Antibody Fv designs against an Actinomycetes YlxR domain-containing protein

The starting design is an antibody Fv modelled on an arginine-rich face of a YlxR domain-containing protein from Actinomycetes.

Target: MGHDAERTGPERTCVGCRKAAPRAQLLRLVREETLPGAAPRIRYDPSRSAPGRGAWIHADAQCLDLAITRGGLARSFRGAVDTGLLVGDLEELAPTTSWKR

Starting design: VH: QVQLVQSGAEVKKPGASVKVSCKGSGYTFKDYLIHWVRQAPGQRLEWIGEIPPGERDTKYNQKFKGRVTLTVDISASTAYMELSSLRSEDTAVYYCARETPDGKFDIWGQGTLVTVSS VL: DVVMTQSPLSLPVTPGEPASISCRSSQSLLVGKGVNLLNWYLQKPGQSPQLLIYGASNRASGVPDRFSGSGSGTDFTLKISRVEAEDVGVYYCMQLLHSPLTFGQGTKVEIK

A model of the two together, with the target as the first chain:
């Protein structure tokens, strides 16, 4: 009972660095349905509970680069994904994090 | 030394099951995906599936779904592939490989020959 | 499944000569800006595959600079600037974007 929830809660794997961390330390990303034939759009899920398939990621520039720029999300979902709105979603959370894509 | 060491060759009859092990050493096992790939004699490499050791999002080639189970024992740094209802066309060398966060299958096991014959 | 098609399937070479291997994907492997989820492997006789190139163009650690990869989208090329005797074996391209992951047929490089 005496442990910090960020250190001892349920764990998820970061889609960027592939290391496990307490989910309280991670941001949740979700797949938003799109028109048939279009790549699914990936959005930030601030509720951490939105329905649908999700992924988890550190709010860390290296993890975000691995996931967005270096193909980590596409590998995790095994298909093309649209991250066009995701950088904007995340810029509101980490003003010191540079998102250039 | 980073390496993956697989269990030895197996000879099985049709209808049996086989379980191949893949032990990792020299690195933090839980931080890397493990893939399973096979190669039948004279054939191309064929992906079986992948398992992230620290979570439950195992993926299978649909060709094998229902016959293959991938598992991990993190404390033993060992991944397992079990293939059931064996047929003669399952005769192949079975490989495990790790995937780095940037998509490299950089380390492969030595391969395990599974022979299925009556 | 995404079909990976290699050409040629057999490539006899004289040591010291260049070699070039083509790999075509039935679907685009391009994700994000300039990232292609395409790897090249060499399987020497009796050995496991070994990584040569990842992300279409990046040499893996320890791979000699006579190996280079290029291409984007659906068309990819592996080049060996001067083939050496130790380069014999079967070369495979592999896509890792689409499930199931798929390999090309292989290109057997051998000394003639």
């Amino acid at each position: 009972m005496g442990h910090d929830a960020e250190r001892t809660g349920p764990e998820r794997t970061c889609v960027g660095c592939r290391k496990a961390a307490p989910r309280a330390q991670l941001l949740r990303l979700v797949r938003e349905e799109t028109l048939p034939g279009a790549a699914p759009r990936i959005r930030y899920d601030p509720s951490r509970s939105a329905p649908g398939r999700g992924a988890w990621i550190h709010a860390d520039a290296q993890c975000l680069d691995l996931a967005i720029t270096r193909g980590g999300l596409a590998r995790s979902f095994r298909g093309a994904v649209d991250t066009g709105l995701l950088v904007g979603d995340l810029e509101e959370l980490a003003p010191t994090t540079s998102w250039k894509r | 030394q980073v390496q993956l060491v697989q269990s030895g060759a197996e000879v099985k009859k049709p209808g049996a099951s086989v379980k191949v092990s893949c032990k990792g050493s020299g690195y933090t096992f839980k931080d890397y995906l493990i893939h399973w790939v096979r190669q039948a004699p004279g054939q191309r490499l064929e992906w079986i599936g992948e398992i992230p050791p620290g979570e439950r999002d195992t993926k299978y080639n649909q060709k094998f779904k229902g016959r293959v189970t991938l598992t991990v024992d993190i404390s033993a740094s060992t991944a397992y592939m079990e293939l059931s209802s064996l047929r003669s066309e399952d005769t192949a060398v079975y490989y495990c490989a790790r995937e780095t966060p940037d998509g490299k299958f950089d380390i492969w096991g030595q391969g395990t020959l599974v022979t299925v014959s009556s | 499944d995404v079909v990976m098609t290699q050409s040629p399937l057999s490539l006899p070479v004289t040591p010291g000569e260049p070699a070039s291997i083509s790999c075509r994907s039935s679907q685009s492997l391009l994700v994000g800006k300039g990232v292609n989820l395409l790897n090249w492997y060499l399987q020497k006789p009796g050995q496991s595959p070994q990584l040569l190139i990842y992300g279409a163009s990046n040499r893996a650690s320890g791979v000699p600079d006579r190996f280079s990869g290029s291409g984007s989208g659906t068309d990819f090329t592996l080049k060996i600037s001067r083939v050496e005797a130790e380069d014999v074996g079967v070369y495979y391209c592999m896509q890792l974007l689409h499930s199931p992951l798929t390999f090309g047929q292989g290109t057997k490089v051998e000394i003639k």

All structures, and the effect of every sequence change, are computed rather than measured. Numbering is sequential along each chain. Binder residues are marked VH or VL, and unmarked residues are the target's.

At the centre, VH E99 forms salt bridges with R75, in a target helix, and R78, in the following loop. VH E50 also pairs with R78, while VL L37, VL L96 and VL L101 rest against one or other of these arginines. VH P101 lies against C17, R18 and L66, VH L33 meets R18, and VH D102 pairs with R70. Each design is built on and compared with the reference, the best design so far.

1. Once VH K30L in CDR-H1 and VL L101N in CDR-L3 are introduced, the predicted interaction weakens sharply. VH K30 only grazes R18 in the reference, whereas VL L101 rests on R78. The variant has no reliable pose. Losing nonpolar support for R78 is a plausible cause, but the replacements are not separated.

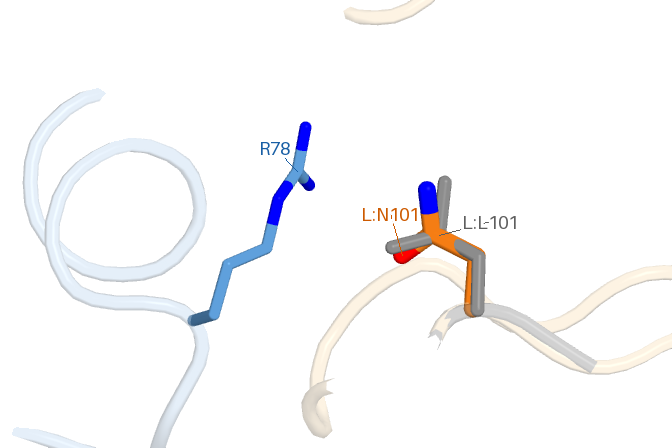
VL L101N laid onto the reference pose near R78, with the old side chain gray, the new one orange and the target's residues blue. In every panel, a dashed line is a polar contact in that particular model; the description keeps to bonds found in a majority of the models.

2. The variant with VH L33Y in CDR-H1 and VL L101E, set against the reference, is a weaker predicted binder. The tyrosine keeps the contact with R18, while the glutamate trades packing against R78 for a salt bridge with R75. VH E99 loses R78 and gains R18, and the VH P101 backbone loses its hydrogen bond to R75. The added acid may disturb an existing charge network.

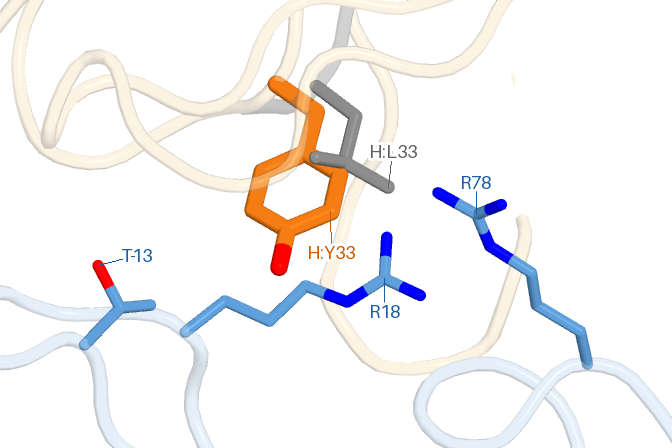
VH L33Y with target T13, R18 and R78.

3. Under VH L33F and the CDR-H3 replacement VH E99H, interaction with the target is predicted to be strongly disfavoured. The Fv cannot be placed with confidence. Histidine is mostly neutral and would poorly reproduce the salt bridges to R75 and R78, a likelier explanation than the phenylalanine beside R18.

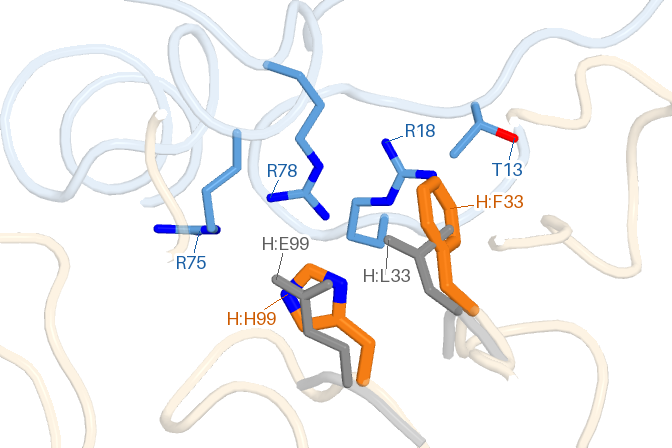
VH E99H and VH L33F laid onto the reference pose, with target T13, R18, R75 and R78.

4. When VH D57N in CDR-H2 and VH P101L in CDR-H3 are applied, modelled contact with the target weakens greatly. The aspartate has no steady partner, while the proline touches C17, R18 and L66 and bonds to R75 through its backbone. No dependable pose emerges, so a changed fit or loop shape around the leucine is only an inference.

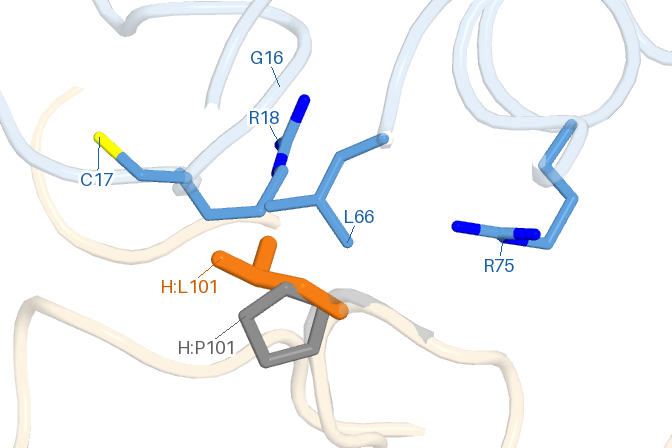
VH P101L laid onto the reference pose, with target C17, R18, L66 and R75.

5. The variant with VH E55A in CDR-H2, VH P101V and VL V31Y in CDR-L1 is expected to lose much of its affinity. Alanine cannot supply the glutamate's hydrogen bond to T13, valine alters the contact beside L66, and tyrosine adds bulk at A74. With the pose unresolved, any of these could contribute.

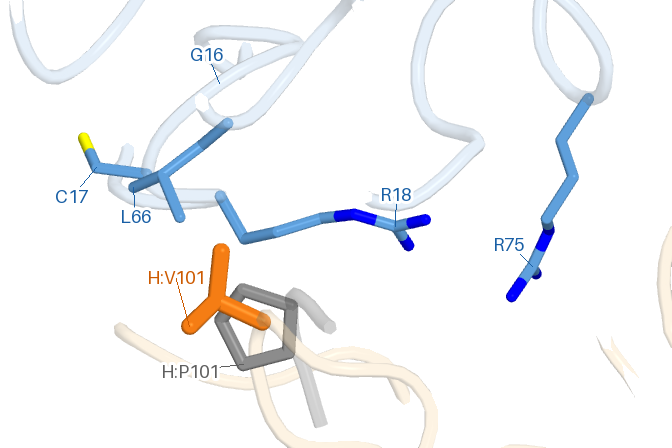
VH P101V with target C17, R18, L66 and R75.

6. Once VH L33W and VH E55D are introduced, the computed interaction strengthens. Tryptophan keeps the R18 contact and reaches S76, and VH E99 gains a salt bridge with R18. The shorter aspartate gives up the hydrogen bond to T13 and hardly reaches it. The broad indole ring may more than repay that loss. Both replacements enter the reference.

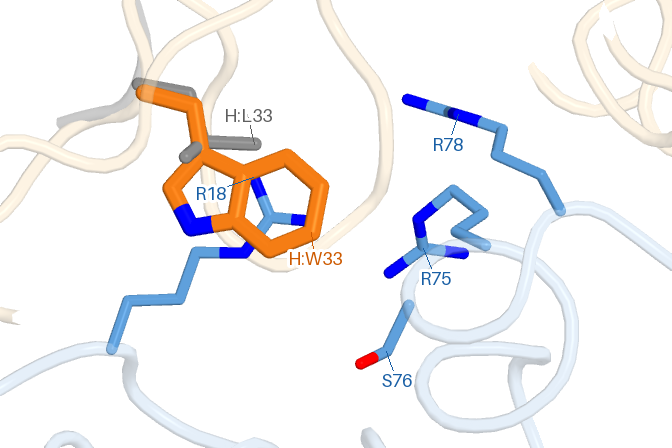
VH L33W with target R18, R75, S76 and R78.

7. The variant with VL G32E in CDR-L1 and VL L96I in CDR-L3 is a stronger predicted binder than the reference. Where glycine has no lasting contact, glutamate hydrogen-bonds to the side chain and backbone of T83, despite the like charge of nearby D82. Isoleucine preserves the leucine's contacts with R75 and R78. VL K33 now meets T69, while VH D102 loses its salt bridge with R70. The new hold on T83 probably drives the gain, and both replacements are carried forward.

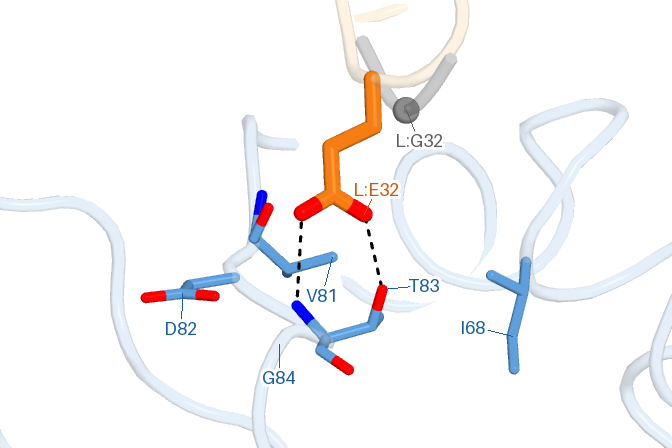
VL G32E with target I68, V81, D82 and T83.

8. Under VH G103D in CDR-H3 with VL K33Q and VL V35E in CDR-L1, modelled interaction is heavily disfavoured. In the reference, the glycine brushes R75, the lysine lies on T69 and the valine on R70. Acids might seem suited to these arginines, yet no trustworthy pose results. Crowding at the glycine or lost nonpolar contact could be responsible.

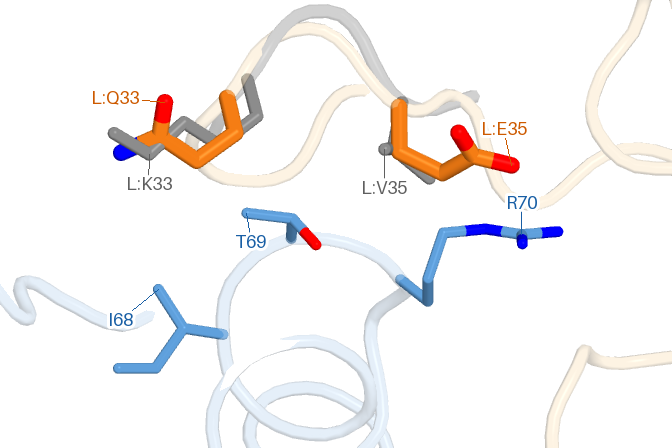
VL K33Q and VL V35E with target I68, T69 and R70.

9. The variant with VH W33M and the CDR-L3 replacement VL L97V is predicted to keep roughly the affinity of the reference. The tryptophan here covers T13 and R18, whereas methionine only skims R18. Valine retains G79 but loses A74. VH E99 also lets go of R18, and VL K33 of T69. The contacts do not explain why these losses cost so little. The reference is unchanged.

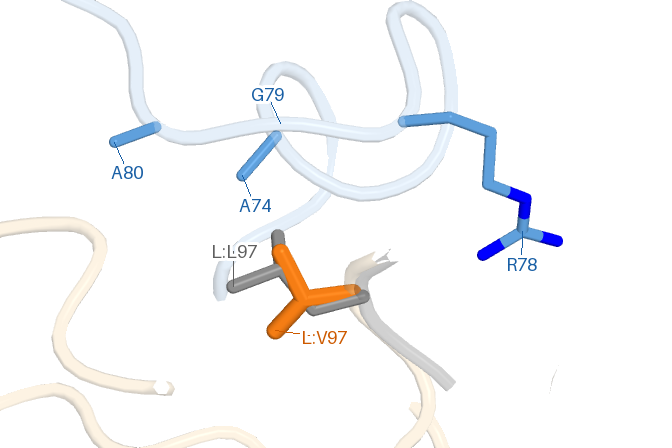
VL L97V with target A74, R78, G79 and A80.

10. When VH E99F, VH P101L and VL L101V are applied, predicted contact with the target weakens severely. Phenylalanine removes the charge that pairs with R18 and R75, and the other replacements reshape the packing at L66 and R78. No settled pose is found. As in design 3, losing the central acid is a reasonable suspect.

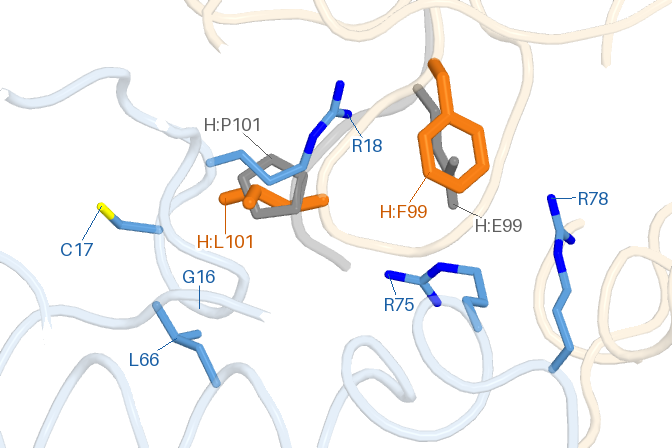
VH P101L and VH E99F with target R18, L66, R75 and R78.

11. Once VH G103E and the CDR-L1 replacement VL L37D are introduced, the computed interaction weakens drastically. Both sites border R75, the glycine loosely and the leucine in direct contact. The variant's placement is uncertain, but R75 already pairs with VH E99 and may need room and a nonpolar neighbour more than extra charge.

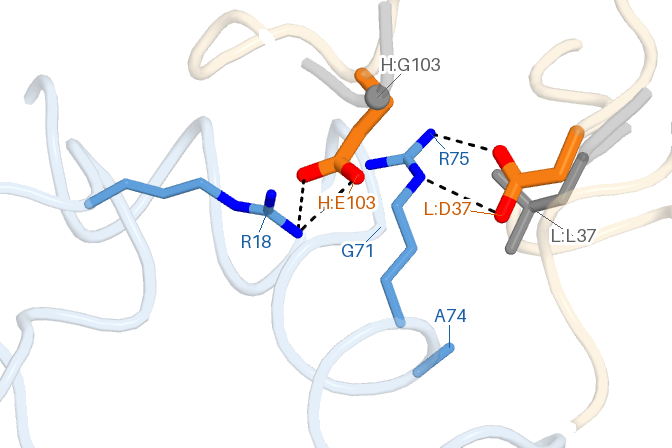
VL L37D and VH G103E with target R18, G71, A74 and R75.

12. The variant with VH W33Y, VL V35I and VL L37K, set against the reference, is a far weaker predicted binder. Tyrosine shrinks the ring at T13 and R18, isoleucine enlarges the side chain at R70, and lysine brings positive charge beside R75. Repulsion from R75 is plausible, though there is no reliable pose to confirm it.

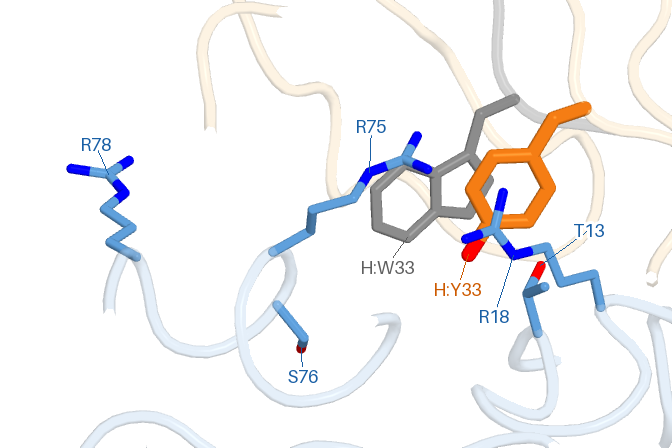
VH W33Y with target T13, R18, S76 and R78.

13. Under VH P52I in CDR-H2, VH P101I and VL H98Y in CDR-L3, interaction is predicted to be favoured. VH I52 settles against T13, which the proline scarcely reaches, and VL Y98 rests on G79, where the histidine only grazes R78. VH I101 loses C17 but keeps R18, L66 and the backbone bond to R75, so proline is not essential there. Salt bridges appear from VH D31 to K19 and from VH D57 to R53, while VL V35 leaves R70. Fuller packing at the edges may explain the gain. All three replacements enter the reference.

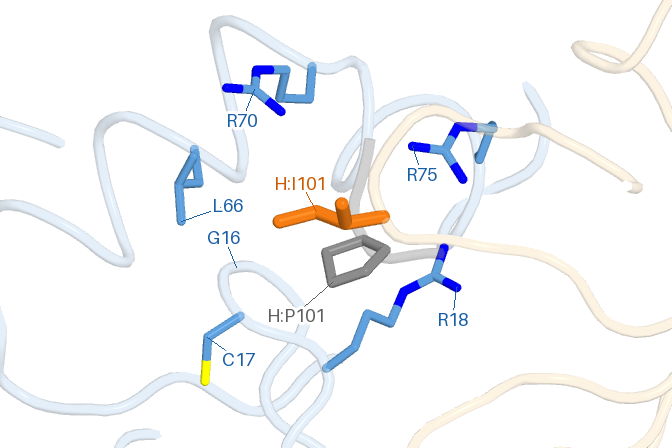
VH P101I with target C17, R18, L66 and R75.

14. When VH W33T is applied with VL Y98E and VL S99Q in CDR-L3, modelled contact weakens greatly. The original side chains rest on R18 and S76, on G79, and on R78, respectively. The variant finds no convincing pose. Removing both aromatic rings may take away too much packing surface.

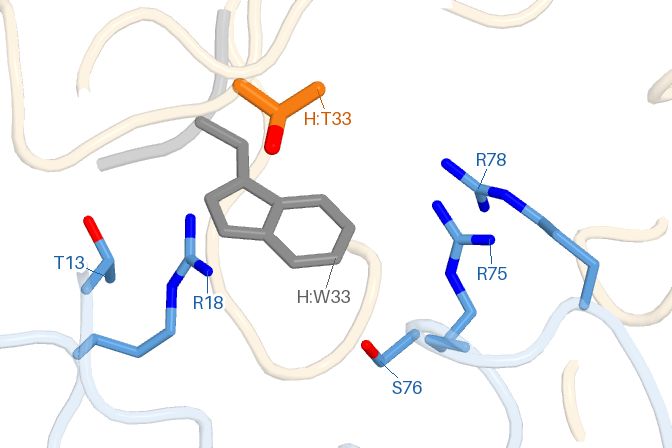
VH W33T with target T13, R18, S76 and R78.

15. The variant with VL V31E and VL E32L is expected to lose a great deal of affinity. VL E31 still touches A74, placing a charge against a nonpolar residue. VL L32 lies on V81 and D82 but loses the hydrogen bonds to T83. Relief of the like-charge contact with D82 and a restored salt bridge from VH E99 to R78 do not compensate. Together with design 7, this suggests that the T83 bonds matter.

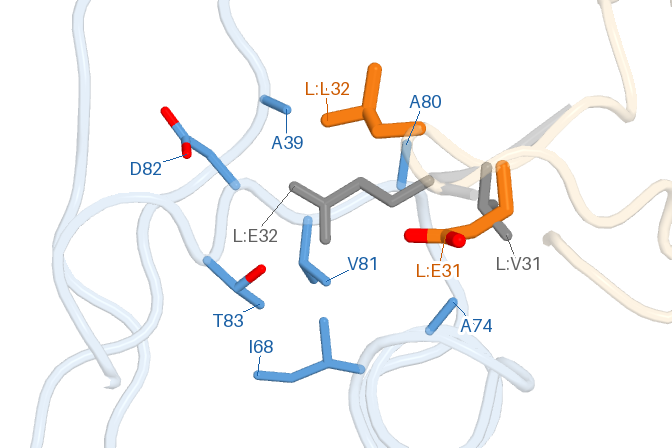
VL E32L and VL V31E with target A74, V81, D82 and T83.

16. Once VH T100I in CDR-H3, VL V35F and VL S99R are introduced, the predicted interaction weakens sharply. Phenylalanine gains contact with R70, but isoleucine loses the threonine's backbone bond to R18. The arginine, replacing a serine that rests on R78, ends up near the like-charged R75. The pose shifts, and the salt bridges from VH D31 to K19 and VH E50 to R78 break. Repulsion may contribute to that shift.

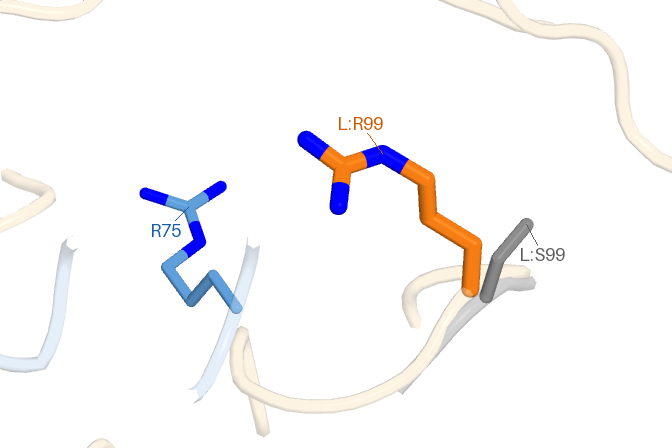
VL S99R near target R75, with the reference binder laid onto the new pose.

Design 13 is the best overall, with a confidently modelled interface and far better predicted binding than the start. It carries VH L33W, P52I, E55D and P101I, together with VL G32E, L96I and H98Y.

Final design: VH: QVQLVQSGAEVKKPGASVKVSCKGSGYTFKDYWIHWVRQAPGQRLEWIGEIIPGDRDTKYNQKFKGRVTLTVDISASTAYMELSSLRSEDTAVYYCARETIDGKFDIWGQGTLVTVSS VL: DVVMTQSPLSLPVTPGEPASISCRSSQSLLVEKGVNLLNWYLQKPGQSPQLLIYGASNRASGVPDRFSGSGSGTDFTLKISRVEAEDVGVYYCMQILYSPLTFGQGTKVEIK

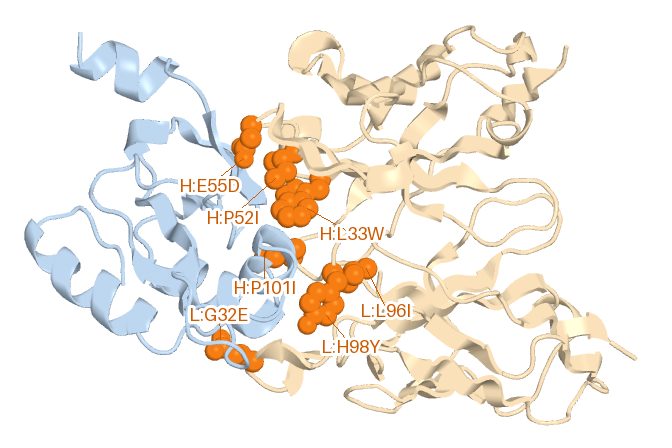
The whole final complex, with the target pale blue, the binder pale orange and side chains that differ from the start as orange spheres.

Every design combines replacements, so preferences at single positions remain inferences. The predictions favour precisely placed acids: VH E99 between R18 and R75 and VH E50 at R78, supported by VH D31 at K19, VH D57 at R53 and VH D102 at R70. They also favour VL E32 as a hydrogen-bond partner for T83.

Around these charges they favour nonpolar packing: VL L37 and VL I96 at R75, VL L101 at R78, VH I101 at R18 and L66, VH I52 at T13, VL V31 at A74 and VL Y98 at G79. Tryptophan suits VH position 33, although methionine appears tolerated.

The predictions argue against removing VH E99, putting polar or charged residues at VL L37 or VL L101, adding an acid at VH G103, or bringing positive charge near R75. On this basic surface, extra acid appears useful where it finds a specific partner without displacing nonpolar contact.